A phenylalanine sits on a loop of our target, an ASCH domain-containing protein from Pseudomonadota, with an arginine just along the chain. We approach this site with a helical minibinder of 91 residues. Every structure here is computed, and every effect rests on a model's assessment of the interface, with nothing measured.

Target: MSRFALSIVKPAVDDILSGTKQVEIRSWLPPKIPMRDLVLVQNTIFLRQDGQEDPNGIALAVVDIVGVHDWTPEIARAQGKQWSAGYVCWELANVRAIDPPAPCVAKRGIYAVELLQDPVA

Starting binder: NNLTPAERARLEREIREQLPRLMQLLEENREEFERAVRAGDFDRARRIARSLEESFDSFYDKVDRVQSDDTDFEAQQLSDAFQRGFLRPLQ

Predicted structure:
């Protein structure tokens, strides 16, 4: 099954699944809002620039992006992060685990992945 | 590899302290880079960008060793600033 995916470096997707992380902070907007059935791939190294890939990605969760709001200095302070301009919070909803987790190559941005969920495929 | 709690804390502090210094390094090189691009001297512009990118290696190596939400976001801040200021104009 072809789906859109977003990579987030370990351990962020574990934190999303546990409920301790409810937004993802990016300097760019989702392609659409709402964006439904977005696969979250947790990868193991920071991808520094376009074209870099992490072959050790694991698809762990599916979410919807239901809104965005500015990442403000007050939000940054509450999170213990150093603020800088130009970031938005992507509001995550309807978090669902992928069981069993599926290996895949992690890429930057929003990209297509093929996930087999049933042997009939 | 394996980090003791003290080593992890030290690397996290080093990353946090390095970020503003690397961001300032970007700013210090911005005017010369922009002049090179405006003059069509893309060899010099690319050399400036490569030199900056090489100066980030130690920072990113620490980020990859620590693997924490905070240090990964700090890495995103540097990467976004570098891409916007020095890579995108060379597209």

The binder's second helix lies along the target loop carrying Phe46 and Arg48. Its third helix runs across the site, reaching the target's Lys21, Ile25, Trp71, Lys81 and Tyr87. Each round edits the current lead, which at first is the starting binder.

## Round 1: S79G

Here's the takeaway for S79G: predicted binding holds steady. Ser79, on the binder's third helix, rests against the target's Phe46 and hydrogen-bonds to the backbone of Arg48. Glycine makes no lasting contact, and the binder repositions, with its Asp64 replacing Asp57 as the salt-bridge partner of that arginine. The new contacts may offset the lost ones. We keep serine.

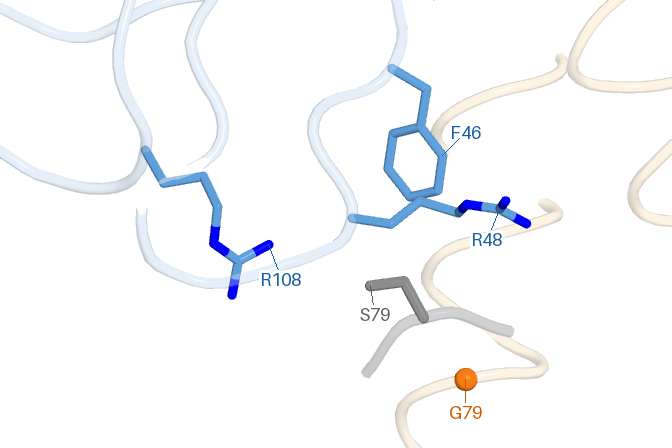
S79G near the target's Phe46, Arg48 and Arg108, with the old side chain in gray, the new one in orange and target residues in blue. Here and below, any dashes link polar atoms that lie close in one sampled model; the text follows the consensus of the predictions, so the two can differ.

## Round 2: Y60F

The Y60F variant should bind more tightly than the current lead, according to the model. On the binder's second helix, either ring lies against the target's Phe46 and Arg48, so the contacts offer no clear explanation. Tyrosine's hydroxyl has no hydrogen-bond partner on the target, and removing it may spare the cost of shielding a polar group from water. Y60F is carried forward.

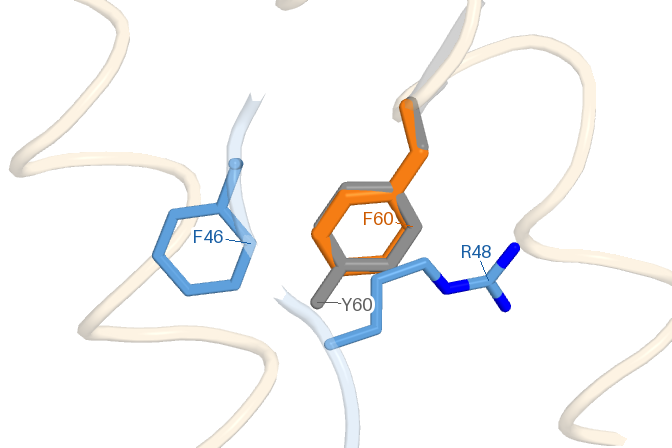
Y60F beside the target's Phe46 and Arg48.

## Round 3: Q77E

Against the current lead, Q77E loses heavily on predicted affinity. Gln77, on the binder's third helix, hydrogen-bonds to the target's Ser84 and the backbone of Gln82, and leans on Tyr87. Glutamate retains only the Ser84 bond. A carboxylate is costly to strip of water, and it probably sits poorly beside this aromatic ring. Glutamine stays.

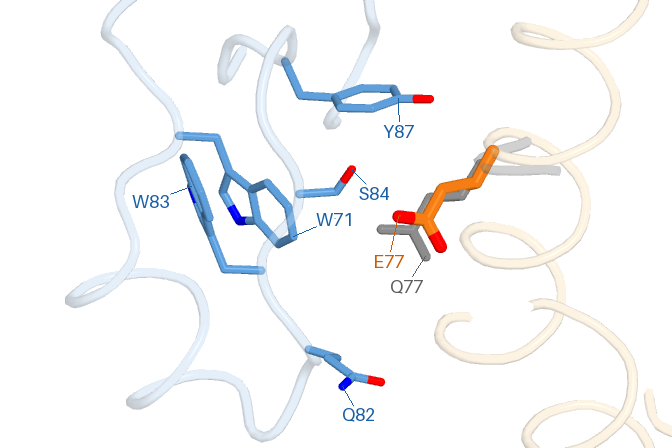
Q77E among the target's Gln82, Ser84 and Tyr87.

## Round 4: D80E

For D80E, the computed verdict is strongly destabilizing for binding. Asp80, on the binder's third helix, hydrogen-bonds to the target's Ser27 and Tyr87. Glutamate gives up those bonds for a salt bridge with the target's Arg108. The charge is the same, so the likely issue is reach: the shorter side chain places its carboxylate where the hydroxyls can meet it. We keep aspartate.

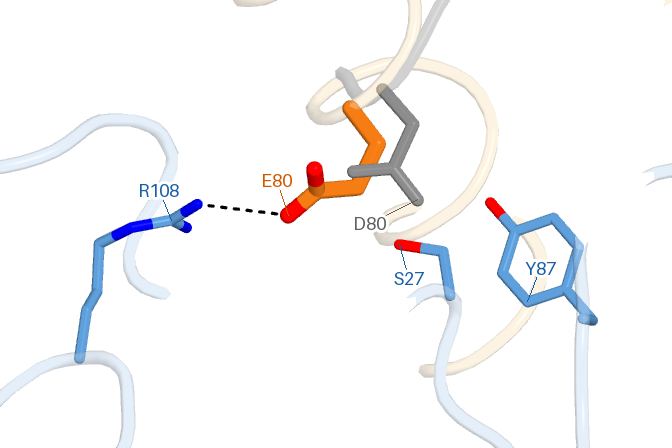
D80E with the target's Ser27, Tyr87 and Arg108.

## Round 5: D69R

The takeaway for D69R is that predicted binding deteriorates sharply. Asp69, at the start of the binder's third helix, forms a salt bridge with the target's Lys21, though it also lies near the like-charged Glu24. Arginine pairs with the target's Asp15 instead. That new bridge seems a poor exchange, perhaps because it brings positive charge into a neighborhood of lysines. The edit is dropped.

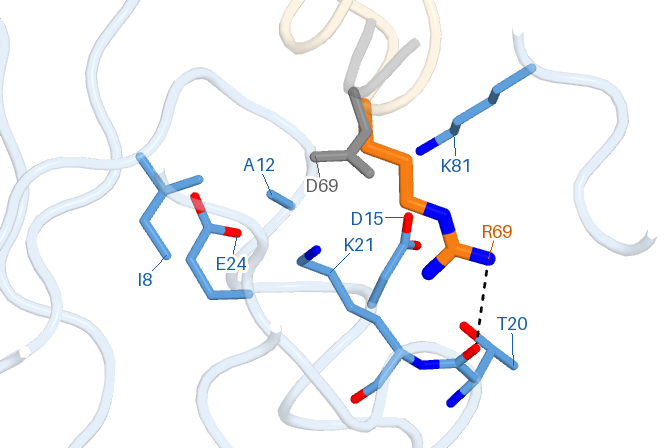
D69R near the target's Asp15, Lys21, Glu24 and Lys81.

## Round 6: E53N

We expect the E53N variant to bind about as well as the current lead. Glu53, on the binder's second helix, uses its backbone to hydrogen-bond to the target's Arg48. Asparagine preserves this and adds further hydrogen bonding to the same arginine. A backbone contact can survive a change of side chain, which may explain the tolerance. The lead is unchanged.

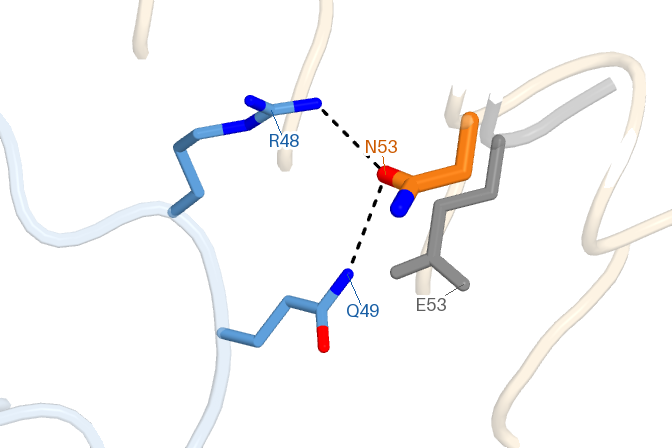
E53N beside the target's Arg48 and Gln49.

## Round 7: S68P

Against the current lead, S68P loses by a wide margin on predicted affinity. This position lies in the binder loop leading into the third helix, and both serine and proline only graze the target's Lys10 and Pro11. Farther along, the binder's Phe73 loses contact with the target's Lys81. Proline restricts the backbone, so it may disturb how the helix is presented. Serine stays.

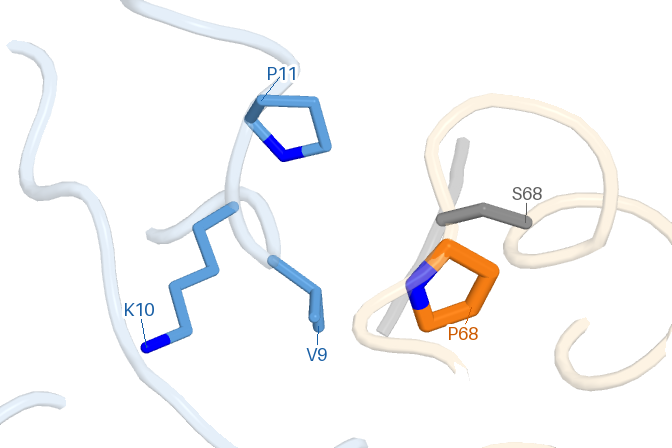
S68P next to the target's Val9, Lys10 and Pro11.

## Round 8: D72N

The model judges D72N stabilizing for binding. Asp72, on the binder's third helix, sits against the target's Val9. Asparagine holds that contact and adds a hydrogen bond to the backbone of the target's Lys10, while the binder's Asp69 regains a salt bridge with the target's Lys81. A neutral amide can donate a hydrogen bond and plausibly suits a valine neighbor better than a charge does. The current lead becomes Y60F+D72N.

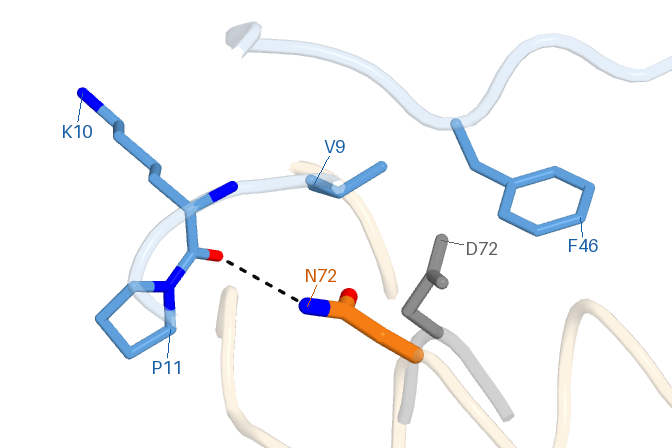
D72N with the target's Val9, Lys10, Pro11 and Phe46.

## Round 9: S51G

Here's the takeaway for S51G: binding holds steady in the prediction. This position is on the binder's second helix, where neither serine nor glycine makes a persistent contact with the target. Glycine generally weakens helices, but no such cost is evident in this comparison. We keep serine.

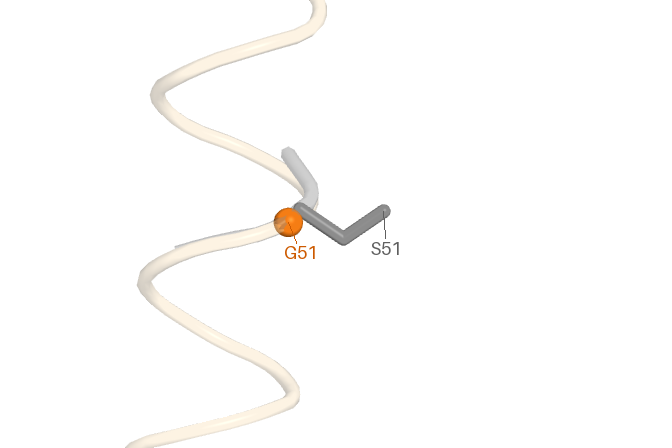
S51G, with no target residue close enough to be drawn.

## Round 10: F73G

The F73G variant is expected to bind far less tightly than the current lead. Phe73, on the binder's third helix, nestles among the target's Ile25, Trp71, Lys81 and Tyr87. With glycine, the model cannot place the binder reliably, so we cannot describe new contacts. Emptying this largely hydrophobic pocket is the likely cause, and the edit is rejected.

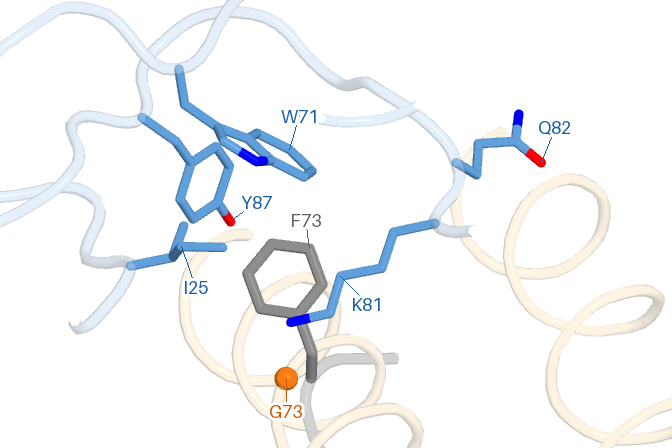
F73G at the target's Ile25, Trp71, Lys81 and Tyr87.

## Round 11: E53S

Against the current lead, E53S roughly ties on predicted affinity. In this lead, the binder's Glu53 hydrogen-bonds to the target's Gln49 and, through its backbone, to Arg48. Serine loses the Gln49 bond but keeps the backbone one and bonds further to Arg48, much as asparagine does. The negative charge appears dispensable here, though without a gain we leave glutamate in place.

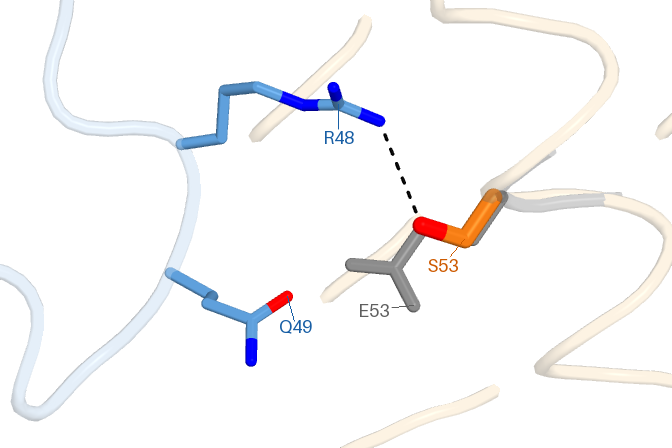
E53S beside the target's Arg48 and Gln49.

## Round 12: Q77M

For Q77M, the computed verdict is neutral for binding. Methionine gives up the hydrogen bonds that the binder's Gln77 makes to the target's Gln82 and Ser84, but stays against Tyr87. Glutamate, remember, keeps the Ser84 bond and loses the ring. This suggests that an uncharged contact with the tyrosine matters more than the hydrogen bonds. The lead stands.

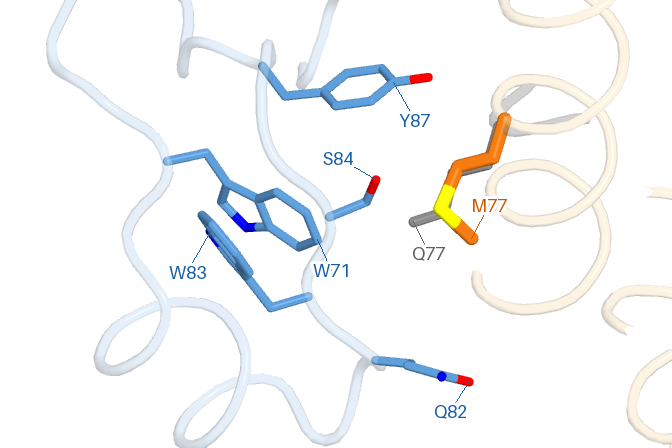
Q77M among the target's Gln82, Ser84 and Tyr87.

## Round 13: A75L

With A75L, the takeaway is that predicted binding deteriorates. Ala75, on the binder's third helix, touches the target's Phe46, and leucine extends to Arg48 as well. Meanwhile the binder's Glu53 and Asp57 lose their bonds to that arginine, and its Phe60 leaves the target's Phe46. The extra bulk seems to crowd the second helix out of its contacts. Alanine stays.

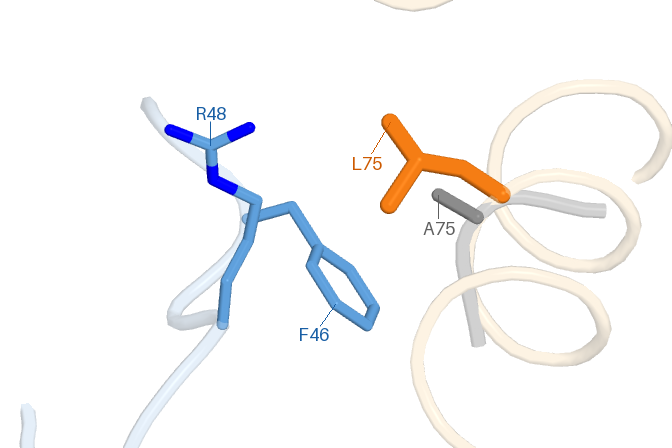
A75L against the target's Phe46 and Arg48.

## Round 14: F60L

The F60L variant should, by the model's estimate, bind less tightly than the current lead. Leucine on the binder's second helix still meets the target's Arg48 but no longer touches Phe46, and the binder's Glu53 loses its backbone bond to the arginine. Tyrosine and phenylalanine each span both target residues, so a broad aromatic ring probably fits best. We keep phenylalanine.

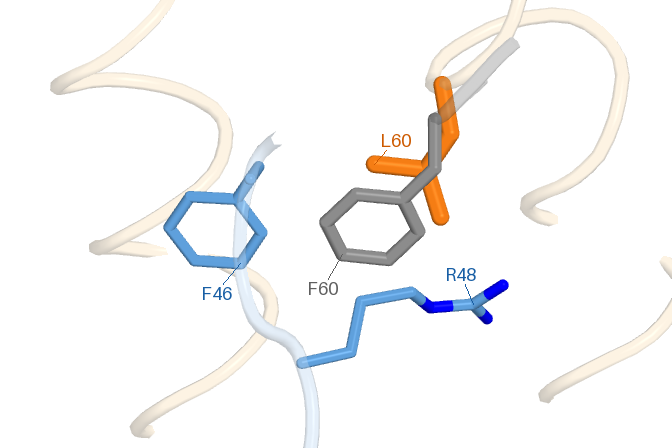
F60L beside the target's Phe46 and Arg48.

## Round 15: Q77L

Against the current lead, Q77L comes out about even on predicted affinity. Like methionine, leucine rests on the target's Tyr87 and forgoes the bonds from the binder's Gln77 to the target's Gln82 and Ser84. The position appears to accept varied uncharged side chains that maintain the ring contact. Glutamine remains in the lead.

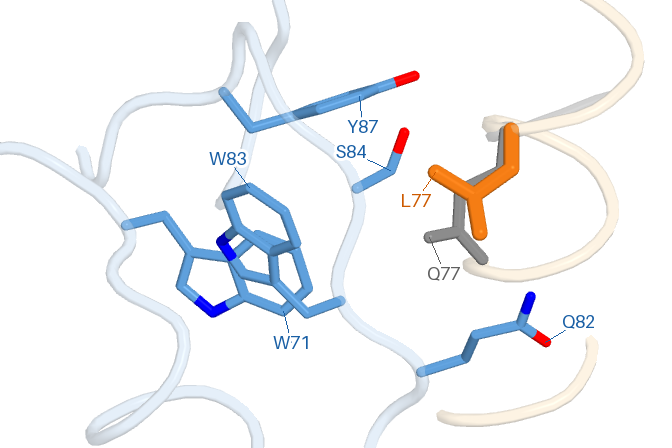
Q77L among the target's Gln82, Ser84 and Tyr87.

## Round 16: F73S

The model finds F73S strongly destabilizing for binding. Serine makes no sustained contact in the target pocket that the binder's Phe73 fills. The binder settles differently, and its Asn72 and Gln83 lose their hydrogen bonds to the target. As with glycine, a small residue seems unable to anchor the third helix, so the edit is dropped.

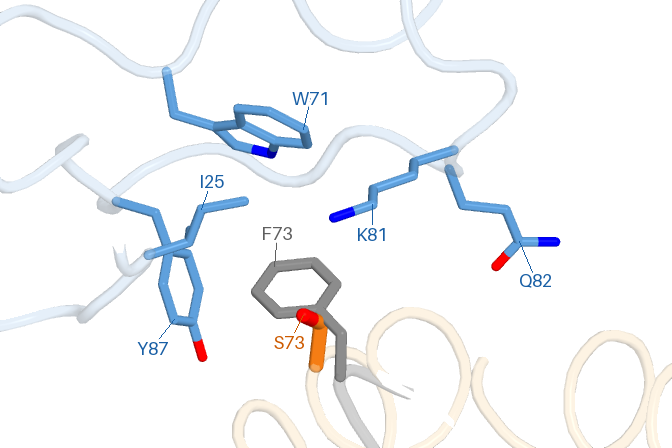
F73S at the target's Ile25, Trp71, Lys81 and Tyr87.

## Round 17: D70E

Here's the takeaway for D70E: computed binding changes little. Asp70, early in the binder's third helix, forms a salt bridge with the target's Lys81, whereas glutamate merely brushes the target's Gly80. The bridge may be expendable because the binder's Asp69 also pairs with that lysine. We keep aspartate.

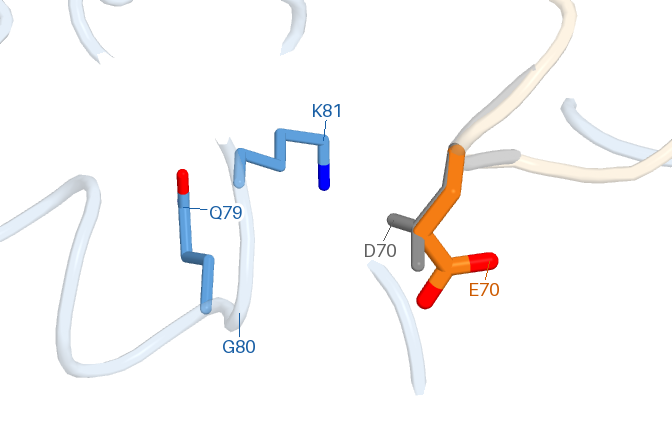
D70E near the target's Gln79, Gly80 and Lys81.

## Round 18: F73I

The F73I variant is predicted to bind about as well as the current lead. Isoleucine reaches the same target residues as the binder's Phe73: Ile25, Trp71, Lys81 and Tyr87. Nearby contacts rearrange, with the binder's Asp69 losing its bridge to the target's Lys81. Set beside glycine and serine, this suggests that the pocket needs hydrophobic bulk, aromatic or otherwise. Phenylalanine stays.

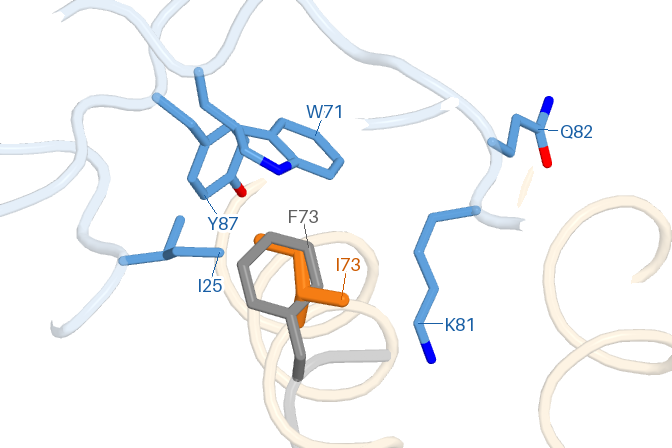
F73I at the target's Ile25, Trp71, Lys81 and Tyr87.

## Round 19: Q91E

Against the current lead, Q91E essentially ties on predicted affinity. This is the binder's last residue, in its tail, and neither glutamine nor glutamate holds a contact with the target. The added charge presumably remains in water, and the edit is not kept.

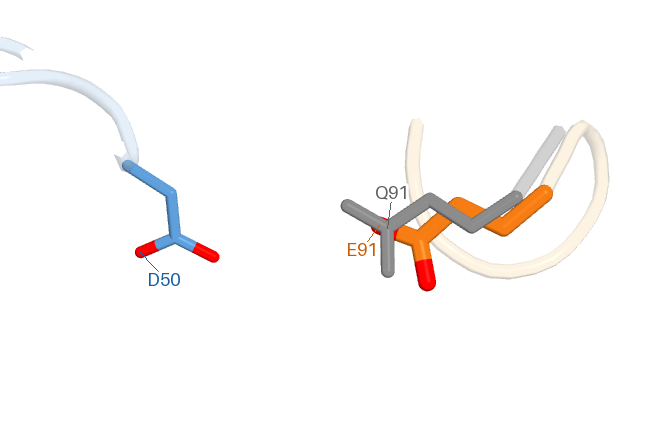
Q91E near the target's Asp50.

## What the target wants

The best design overall is Y60F+D72N, with a confidently modelled interface and better predicted binding than the starting binder.

Final binder: NNLTPAERARLEREIREQLPRLMQLLEENREEFERAVRAGDFDRARRIARSLEESFDSFFDKVDRVQSDDTNFEAQQLSDAFQRGFLRPLQ

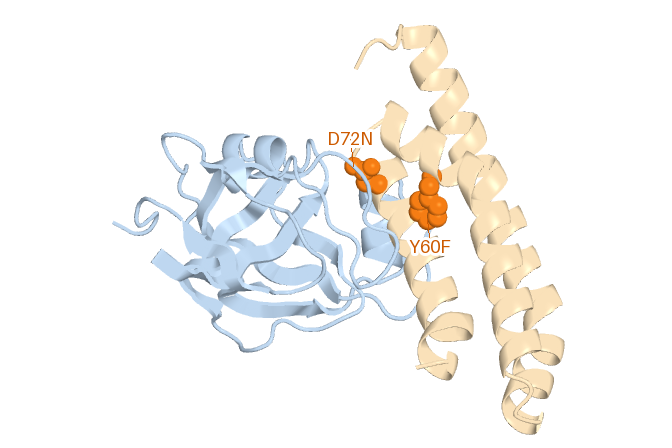
The final complex, with the target in pale blue, the binder in pale orange and the side chains changed by Y60F+D72N as orange spheres.

The predictions favor a substantial hydrophobic side chain at binder position 73, phenylalanine or isoleucine, to fill the pocket lined by the target's Ile25, Trp71, Lys81 and Tyr87. Against the target's Phe46 and Arg48, they favor an aromatic ring at binder position 60, preferably phenylalanine, with a small residue at 75 to leave room.

Among the binder's polar positions, they favor asparagine at 72 for the target's Lys10 backbone, aspartate at 80 for its Ser27 and Tyr87, and aspartate at 69 for its lysines. Binder position 77 does well with an uncharged side chain against the target's Tyr87, while 51, 53, 70, 79 and 91 tolerate the edits tried.

In the binder, the predictions argue against glycine or serine at 73, leucine at 60 or 75, proline at 68, arginine at 69, and glutamate at 77 or 80. At 69 and 80, even a new salt bridge comes with much weaker predicted binding, so we should always ask what a new contact displaces.